The target was a PqqD family protein from Sphingomonas, modelled here as the chain below, which may be one domain of the full protein. Small proteins of this family are best known for assisting in the biosynthesis of the redox cofactor PQQ.

Target sequence: MTYLSKMADRLTEAEIDDEIVVMRTDTGEFYSLTGTAAAIWRLIDGTRDRAAVTCALSDEFNGQKASISREVNEFVSELEELGLITHS

The binder was a nanobody, a single antibody domain, numbered sequentially along the chain shown.

Starting nanobody: EVQLVESGGGLVQPGGSLRLSCVGSGRFVNDYARGWYRQAPGQEPEFLARIFTTGLKQYADSVKGRFTISRDLAKSTVYLQMDYLKPEDTAVYYCNAINTKTGEEAWGQGTQVTVSS

In silico complex, binder last:
């Protein structure tokens, strides 16, 4: 069991309306998150593993848990590969 | 087998705009992350933007604020909107698809964009 945390010391973020913009301060690459992606990003705060994020989203979006779990797993894996989150 | 076809390139004046399209075909093409690269003569290919299957959009610093990636899943098509074009944007633009689970990668043949008066 590992909690998901943002790589806060290497990125900055801002939210305008319903869009979260995340920038890597070391590369200047930036990412646009909306909808489900933004919702997952907000839940990554060092207190939740993948299952906890899935549960929180299932309550919020009233969706099928299996489908939401797949989306969370894919998105978390992408964030890890991009160096935007870590495990703790 | 995934196949990609770019279109929308051409000659445009500095400050102008172009919208590139990349139509995808093949089994499960919508399960691939889709992206855009460009290559000017004598240069290494340059990453521009990618849209992941989850909808996450990634952009290179070099195109910040000028290029926007989007998709139409029903048409299996990915777009690159390019605004405020400069002569240094002149290049062949390629679309790309990568299956993040298998590493399988496909490339289009490219479309020429020329920014010149």

The site combined two surfaces of the target. One was a strand, G28 to S32, whose exposed backbone could pair with a strand of the binder. The other was a helix that carried the acidic residues E74, E78 and E81 beside the greasy F75 and L82. In the starting model the binder reached both mainly through CDR2: F52 and T54 lay against the helix, L56 bridged helix and strand, and K57 and Y59 paired backbone to backbone with the target's S32 and F30. Q58 hydrogen-bonded to the target's E29, while the framework residues D61 and K64 sat at the strand's edge. The structures were all modelled, and each effect is a structure prediction model's scoring of the interface, untested by any experiment.

Each mutant below was compared with the baseline, the best design found up to that point.

### K57R

The first swap replaced one positively charged side chain of CDR2 with another. The mutant came out level with the baseline in the prediction, and the baseline was kept. K57 had paired with the target's S32 through its backbone alone. R57 kept that pairing and added a hydrogen bond and side-chain packing on the same serine. The extra contacts brought no predicted gain, perhaps because the essential link here was already made by the backbone.

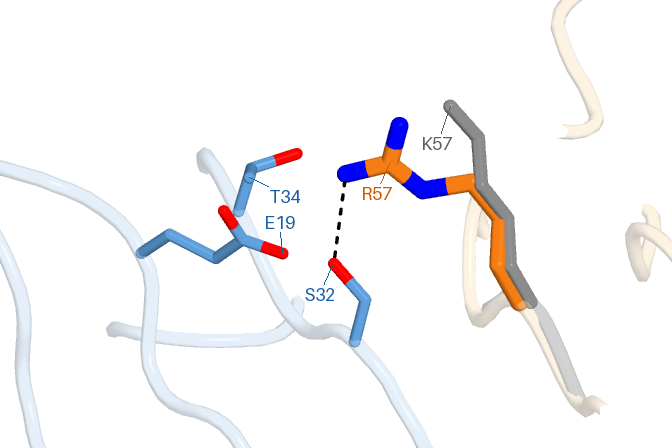
Close-up of K57R near the target's E19, S32 and T34, with the old side chain in gray, the new one in orange and the target's residues in blue. Dashes in these pictures mark polar contacts in a single prediction; only those that persist from model to model count as bonds in the text.

### F52Y with Y59R

This mutant carried two swaps in CDR2, one facing the helix and one facing the strand. It came out far behind in the prediction, so the baseline stood. F52 had packed on the target's E78 and L82, and Y59 had both paired with F30 and covered its ring. With both changed, the model no longer placed the binder with confidence, and the pair alone could not show which swap was to blame.

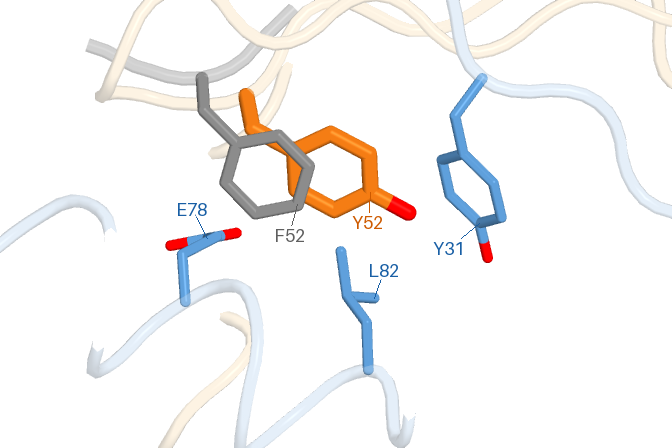
Close-up of F52Y near the target's Y31, E78 and L82.

### F52A with Y59W

The same two positions were changed again, to a very small side chain at 52 and a larger aromatic one at 59. Again the mutant fell far behind in the prediction and the baseline was retained. No reliable placement survived. A52 is too small to fill the space F52 had occupied against E78 and L82, which may have contributed, but the effect of W59 could not be separated from it.

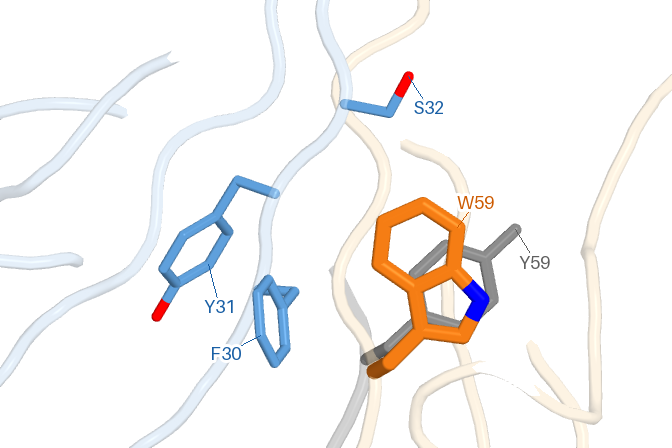
Close-up of Y59W near the target's F30, Y31 and S32.

### Y59R

Here the arginine at 59 was tried alone, with F52 intact. The mutant came out far behind in the prediction, and the baseline did not change. This isolated the position: R59 by itself was enough to cost the model its confident placement. Y59 had laid an aromatic ring on the target's F30, and a charged, flexible side chain is probably a poor substitute against that greasy surface.

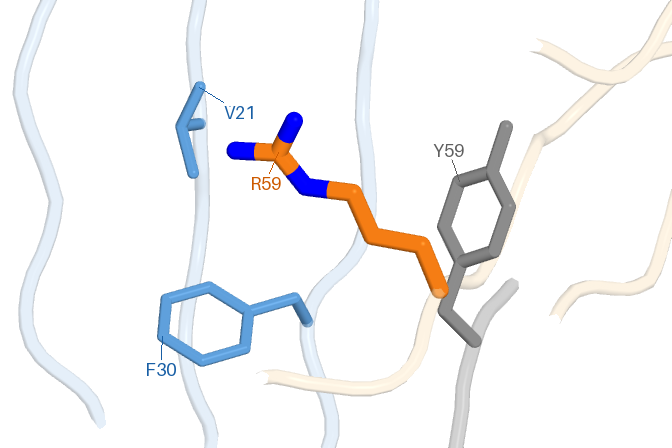
Close-up of Y59R near the target's V21 and F30.

### T54S

T54, in CDR2 over the target's helix, was trimmed by one methyl group. The mutant came out ahead in the prediction and became the new baseline. T54 had packed on E74, F75 and E78 and hydrogen-bonded to E78. S54 kept the hydrogen bond and the packing on F75 but gave up the other packing, while the neighbouring T53 gained a hydrogen bond to E78. The smaller side chain may have let the loop settle closer to that acid.

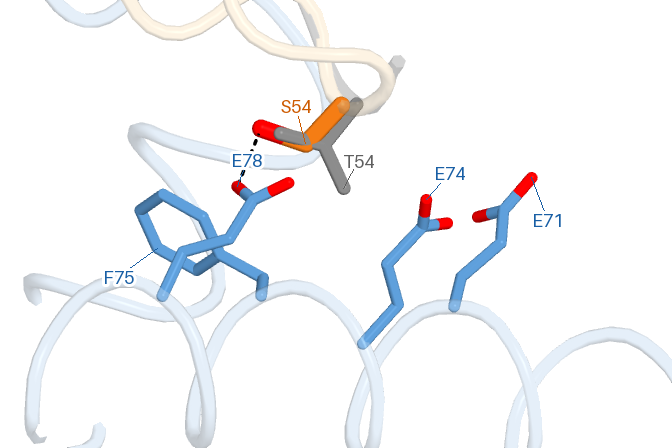
Close-up of T54S near the target's E71, E74, F75 and E78.

### F52M with Q58V

Two swaps were made on the S54 background: a flexible greasy side chain for the aromatic one at 52, and a greasy one for the polar one at 58. The mutant landed far behind in the prediction, leaving the baseline as it was. Confidence in the placement was lost. V58 cannot form the side-chain hydrogen bond that Q58 had made to the target's E29, a likely part of the cost, though M52 may have added to it.

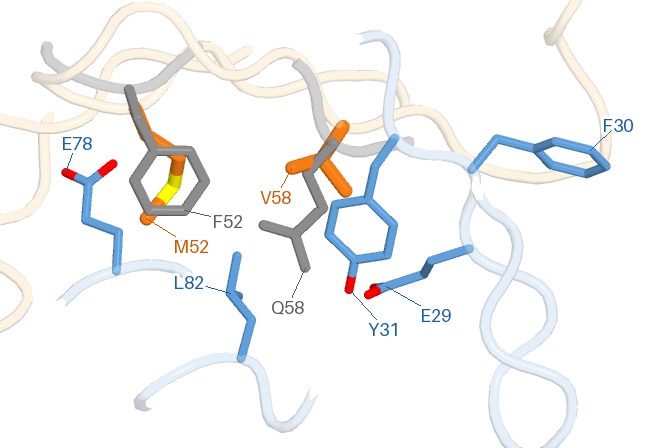
Close-up of Q58V and F52M near the target's E29, F30, Y31, E78 and L82.

### F52W with Y59F

Both swaps kept an aromatic ring, enlarging it at 52 and removing a hydroxyl at 59. This mutant came out ahead in the prediction and was carried forward. W52 packed on E78 and L82 as F52 had, and reached E81 as well. F59 kept the pairing with F30 and the packing on it, and T53 gained a backbone hydrogen bond to E78. The wider ring of tryptophan plausibly covered more of the helix, but the two swaps were not separated.

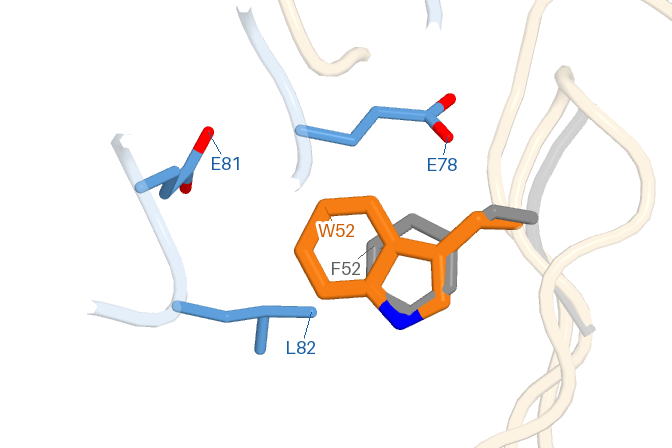
Close-up of F52W near the target's E78, E81 and L82.

### T53P

The next swap put a proline in CDR2 beside W52. The mutant came out ahead in the prediction and became the baseline. The contacts did not explain this: T53 had hydrogen-bonded to both E74 and E78, and P53 only grazed them. Proline is stiffer than threonine, so a better-held loop may have repaid the lost bonds, but that remains a guess.

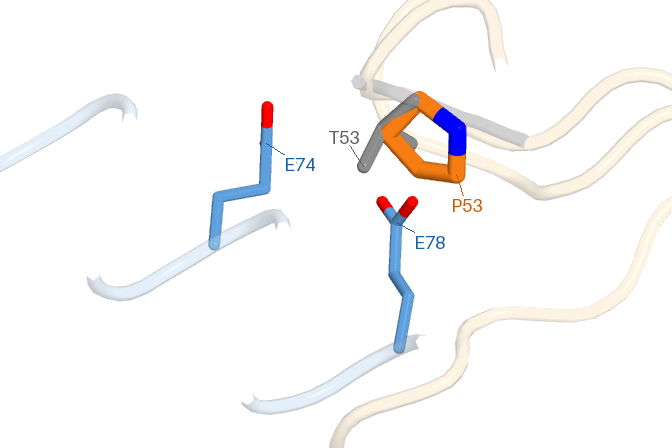
Close-up of T53P near the target's E74 and E78.

### W52Y with F59Y

This double mutant placed tyrosine at both aromatic positions. It came out behind in the prediction, though not as far as the mutants that lost their placement, and the baseline was kept. Y52 still packed on E78 and L82 but no longer reached E81, whereas Y59 made the same contacts as F59. The smaller ring at 52 is the likelier source of the loss, although the swaps were made together.

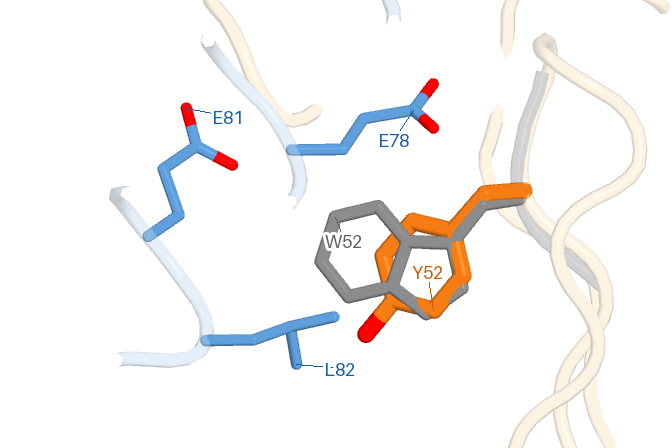
Close-up of W52Y near the target's E78, E81 and L82.

### Q58R

Here a positive charge was set opposite the target's acidic E29. The mutant came out far behind in the prediction, and the baseline held. Locally the contacts looked richer: Q58 had hydrogen-bonded to E29 and packed on Y31, while R58 formed a salt bridge with E29, hydrogen-bonded to Y31 and packed on Y31 and L82. Elsewhere, W52 lost its packing on E81 and S54 its backbone hydrogen bond to E78. The bulkier arginine may have disturbed these neighbours.

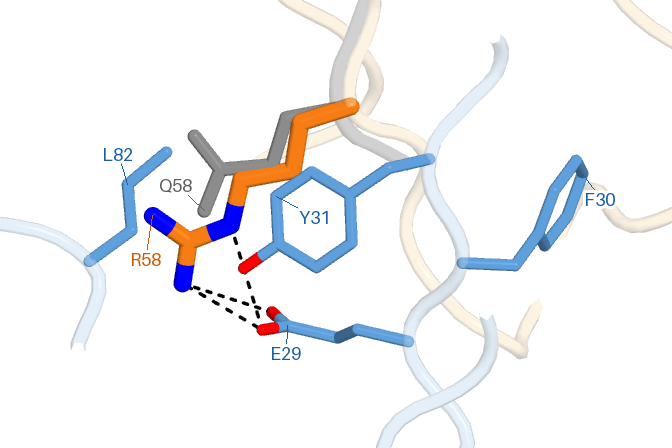
Close-up of Q58R near the target's E29, F30, Y31 and L82.

### W52L

In this mutant the tryptophan over the helix became leucine, greasy but not aromatic. It came out far behind in the prediction and was not adopted. W52 had packed on E78, E81 and L82; with L52 the model found no dependable placement. As a single swap, this showed that greasiness alone did not suffice at 52, probably because leucine covers less surface than the broad tryptophan ring.

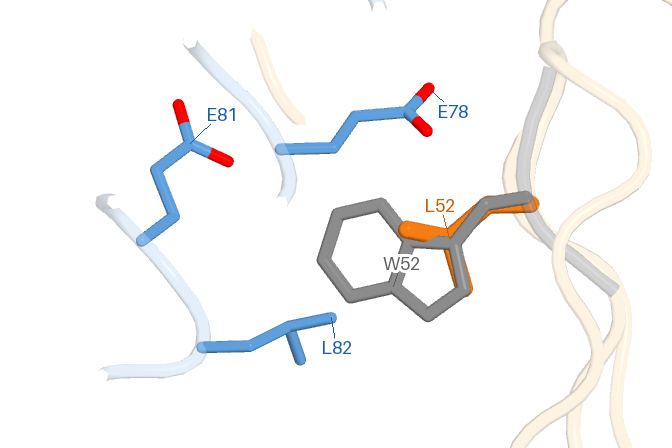
Close-up of W52L near the target's E78, E81 and L82.

### P53M with S54R

Two neighbouring small residues facing the helix were exchanged for long ones. The mutant came out far behind in the prediction, and the baseline remained. P53 had made only slight contact with E74 and E78, but S54 had packed on F75 and hydrogen-bonded to E78 through both side chain and backbone. The confident placement disappeared, perhaps because two long side chains crowded a close contact. Their shares could not be told apart.

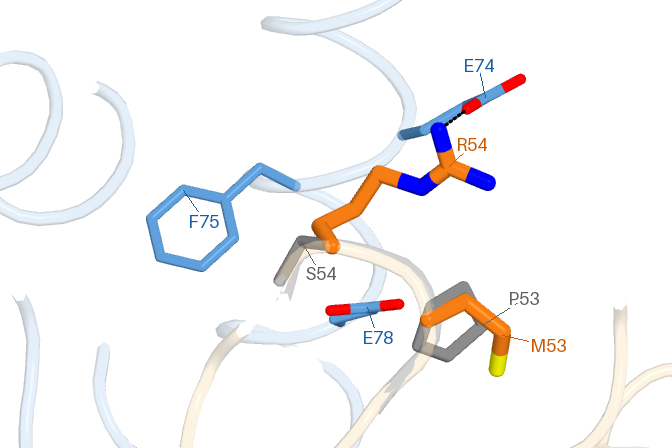
Close-up of S54R and P53M near the target's E74, F75 and E78.

### P53Y with F59Q

This pair introduced an aromatic ring at 53 and removed one at 59. The mutant finished far behind in the prediction, so the baseline was unchanged. Y53 gained packing on E74 and a backbone hydrogen bond to E78. Q59 kept its backbone pairing with F30 but lost the packing on it, and the whole binder shifted on the target. The missing ring at 59 may have mattered most, but Y53 cannot be cleared.

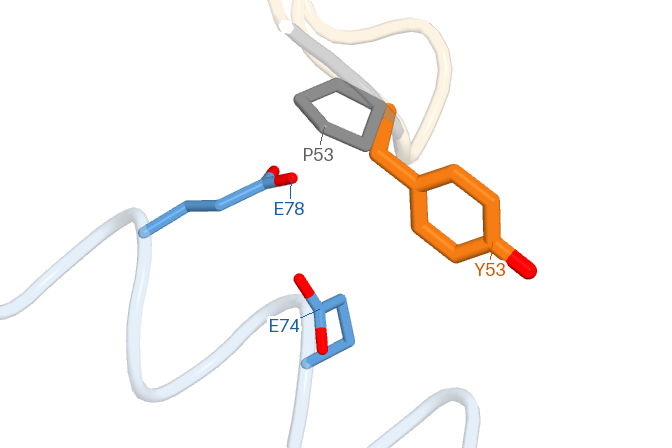
Close-up of P53Y near the target's E74 and E78.

### T100S with T102I

These swaps moved to CDR3, which had so far hardly touched the target. The mutant came out ahead in the prediction and became the baseline. T100 had only brushed E81, while S100 hydrogen-bonded to it. Residue 102 had no steady contact with the target before or after. The new bond at 100 is a plausible reason for the gain, but a contribution from I102 was not ruled out.

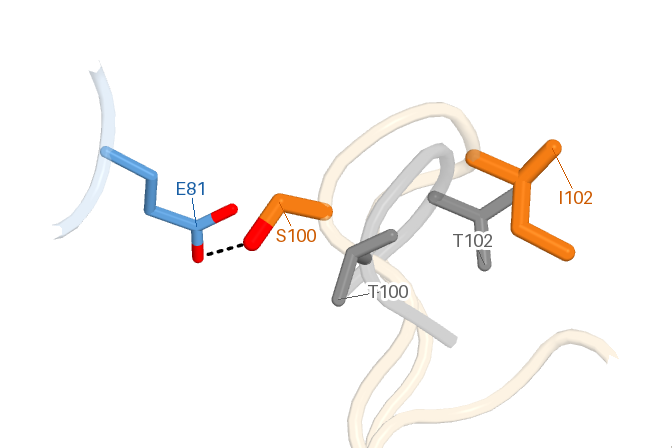
Close-up of T100S and T102I near the target's E81.

### S54N

S54 was exchanged for the larger, still polar asparagine. The mutant came out far behind in the prediction, and the baseline stayed in place. N54 still packed on F75, but both hydrogen bonds from residue 54 to E78 were gone; K57 gained packing on S32. Losing the links to E78 probably outweighed that gain, so polarity without the right size was not enough.

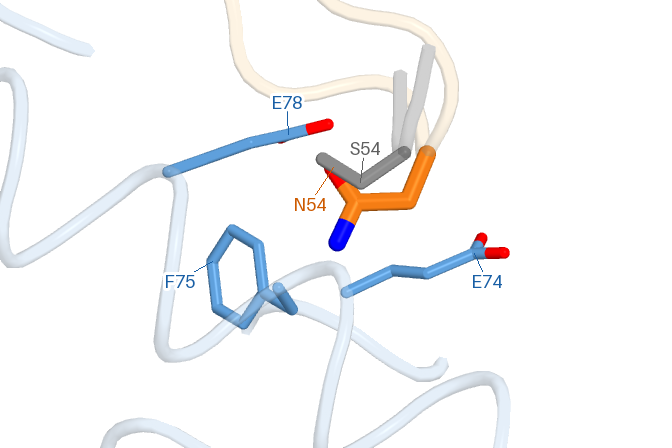
Close-up of S54N near the target's E74, F75 and E78.

### G55A

The last swap added a single methyl group at the CDR2 turn. The mutant came out even with the baseline in the prediction, and the baseline was kept. G55 had made only marginal contact with the target's S32, and A55 did the same, which fits the lack of change.

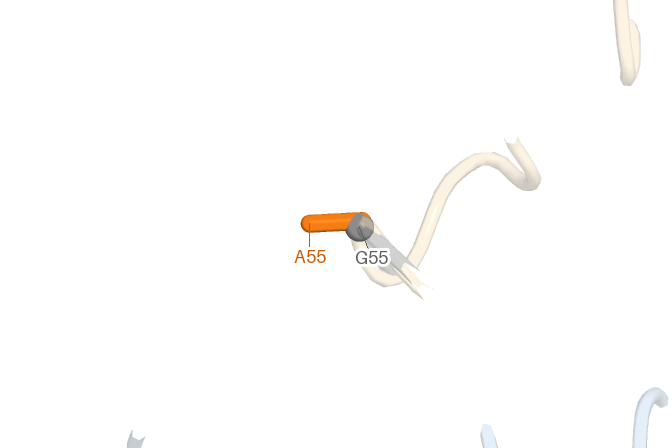
Close-up of G55A, with no target residue close enough to be drawn.

### The final design

The best design was therefore the T100S and T102I mutant, which also carried F52W, T53P, T54S and Y59F. It came out far ahead of the starting nanobody in the prediction, with a confidently modelled interface.

Final nanobody: EVQLVESGGGLVQPGGSLRLSCVGSGRFVNDYARGWYRQAPGQEPEFLARIWPSGLKQFADSVKGRFTISRDLAKSTVYLQMDYLKPEDTAVYYCNAINSKIGEEAWGQGTQVTVSS

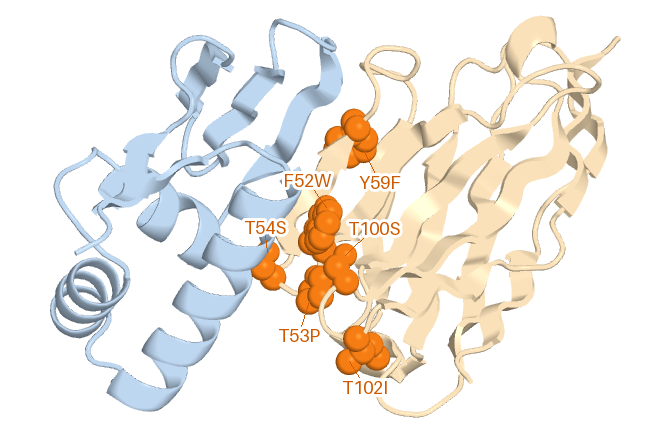
The whole final complex, with the target in pale blue, the binder in pale orange and the side chains that differ from the start as orange spheres.

### What this target wants from a binder

The predictions favored a CDR2 that pairs with the target's strand and presses on its helix. At 52 they favored a broad aromatic ring over E78, E81 and L82: tryptophan served best, leucine alone failed, and tyrosine fell behind in a paired test. At 59 they favored phenylalanine or tyrosine on F30, and arginine alone was ruinous.

At 54 a small hydroxyl side chain was favored near E78, serine over threonine, with asparagine far behind. At 58 glutamine suited E29 and Y31; arginine failed despite its salt bridge, and valine failed in a pair. Proline was favored over threonine at 53, for reasons the contacts leave open. Serine at 100 may help by bonding to E81, though it was tested only alongside I102. Lysine and arginine were equivalent at 57, as were glycine and alanine at 55. L56, D61 and K64 also touched the target but were never varied.

The main thing to avoid, by these predictions, is judging a swap by its own new contacts. An added charge opposite an acid did not pay when neighbouring contacts were lost.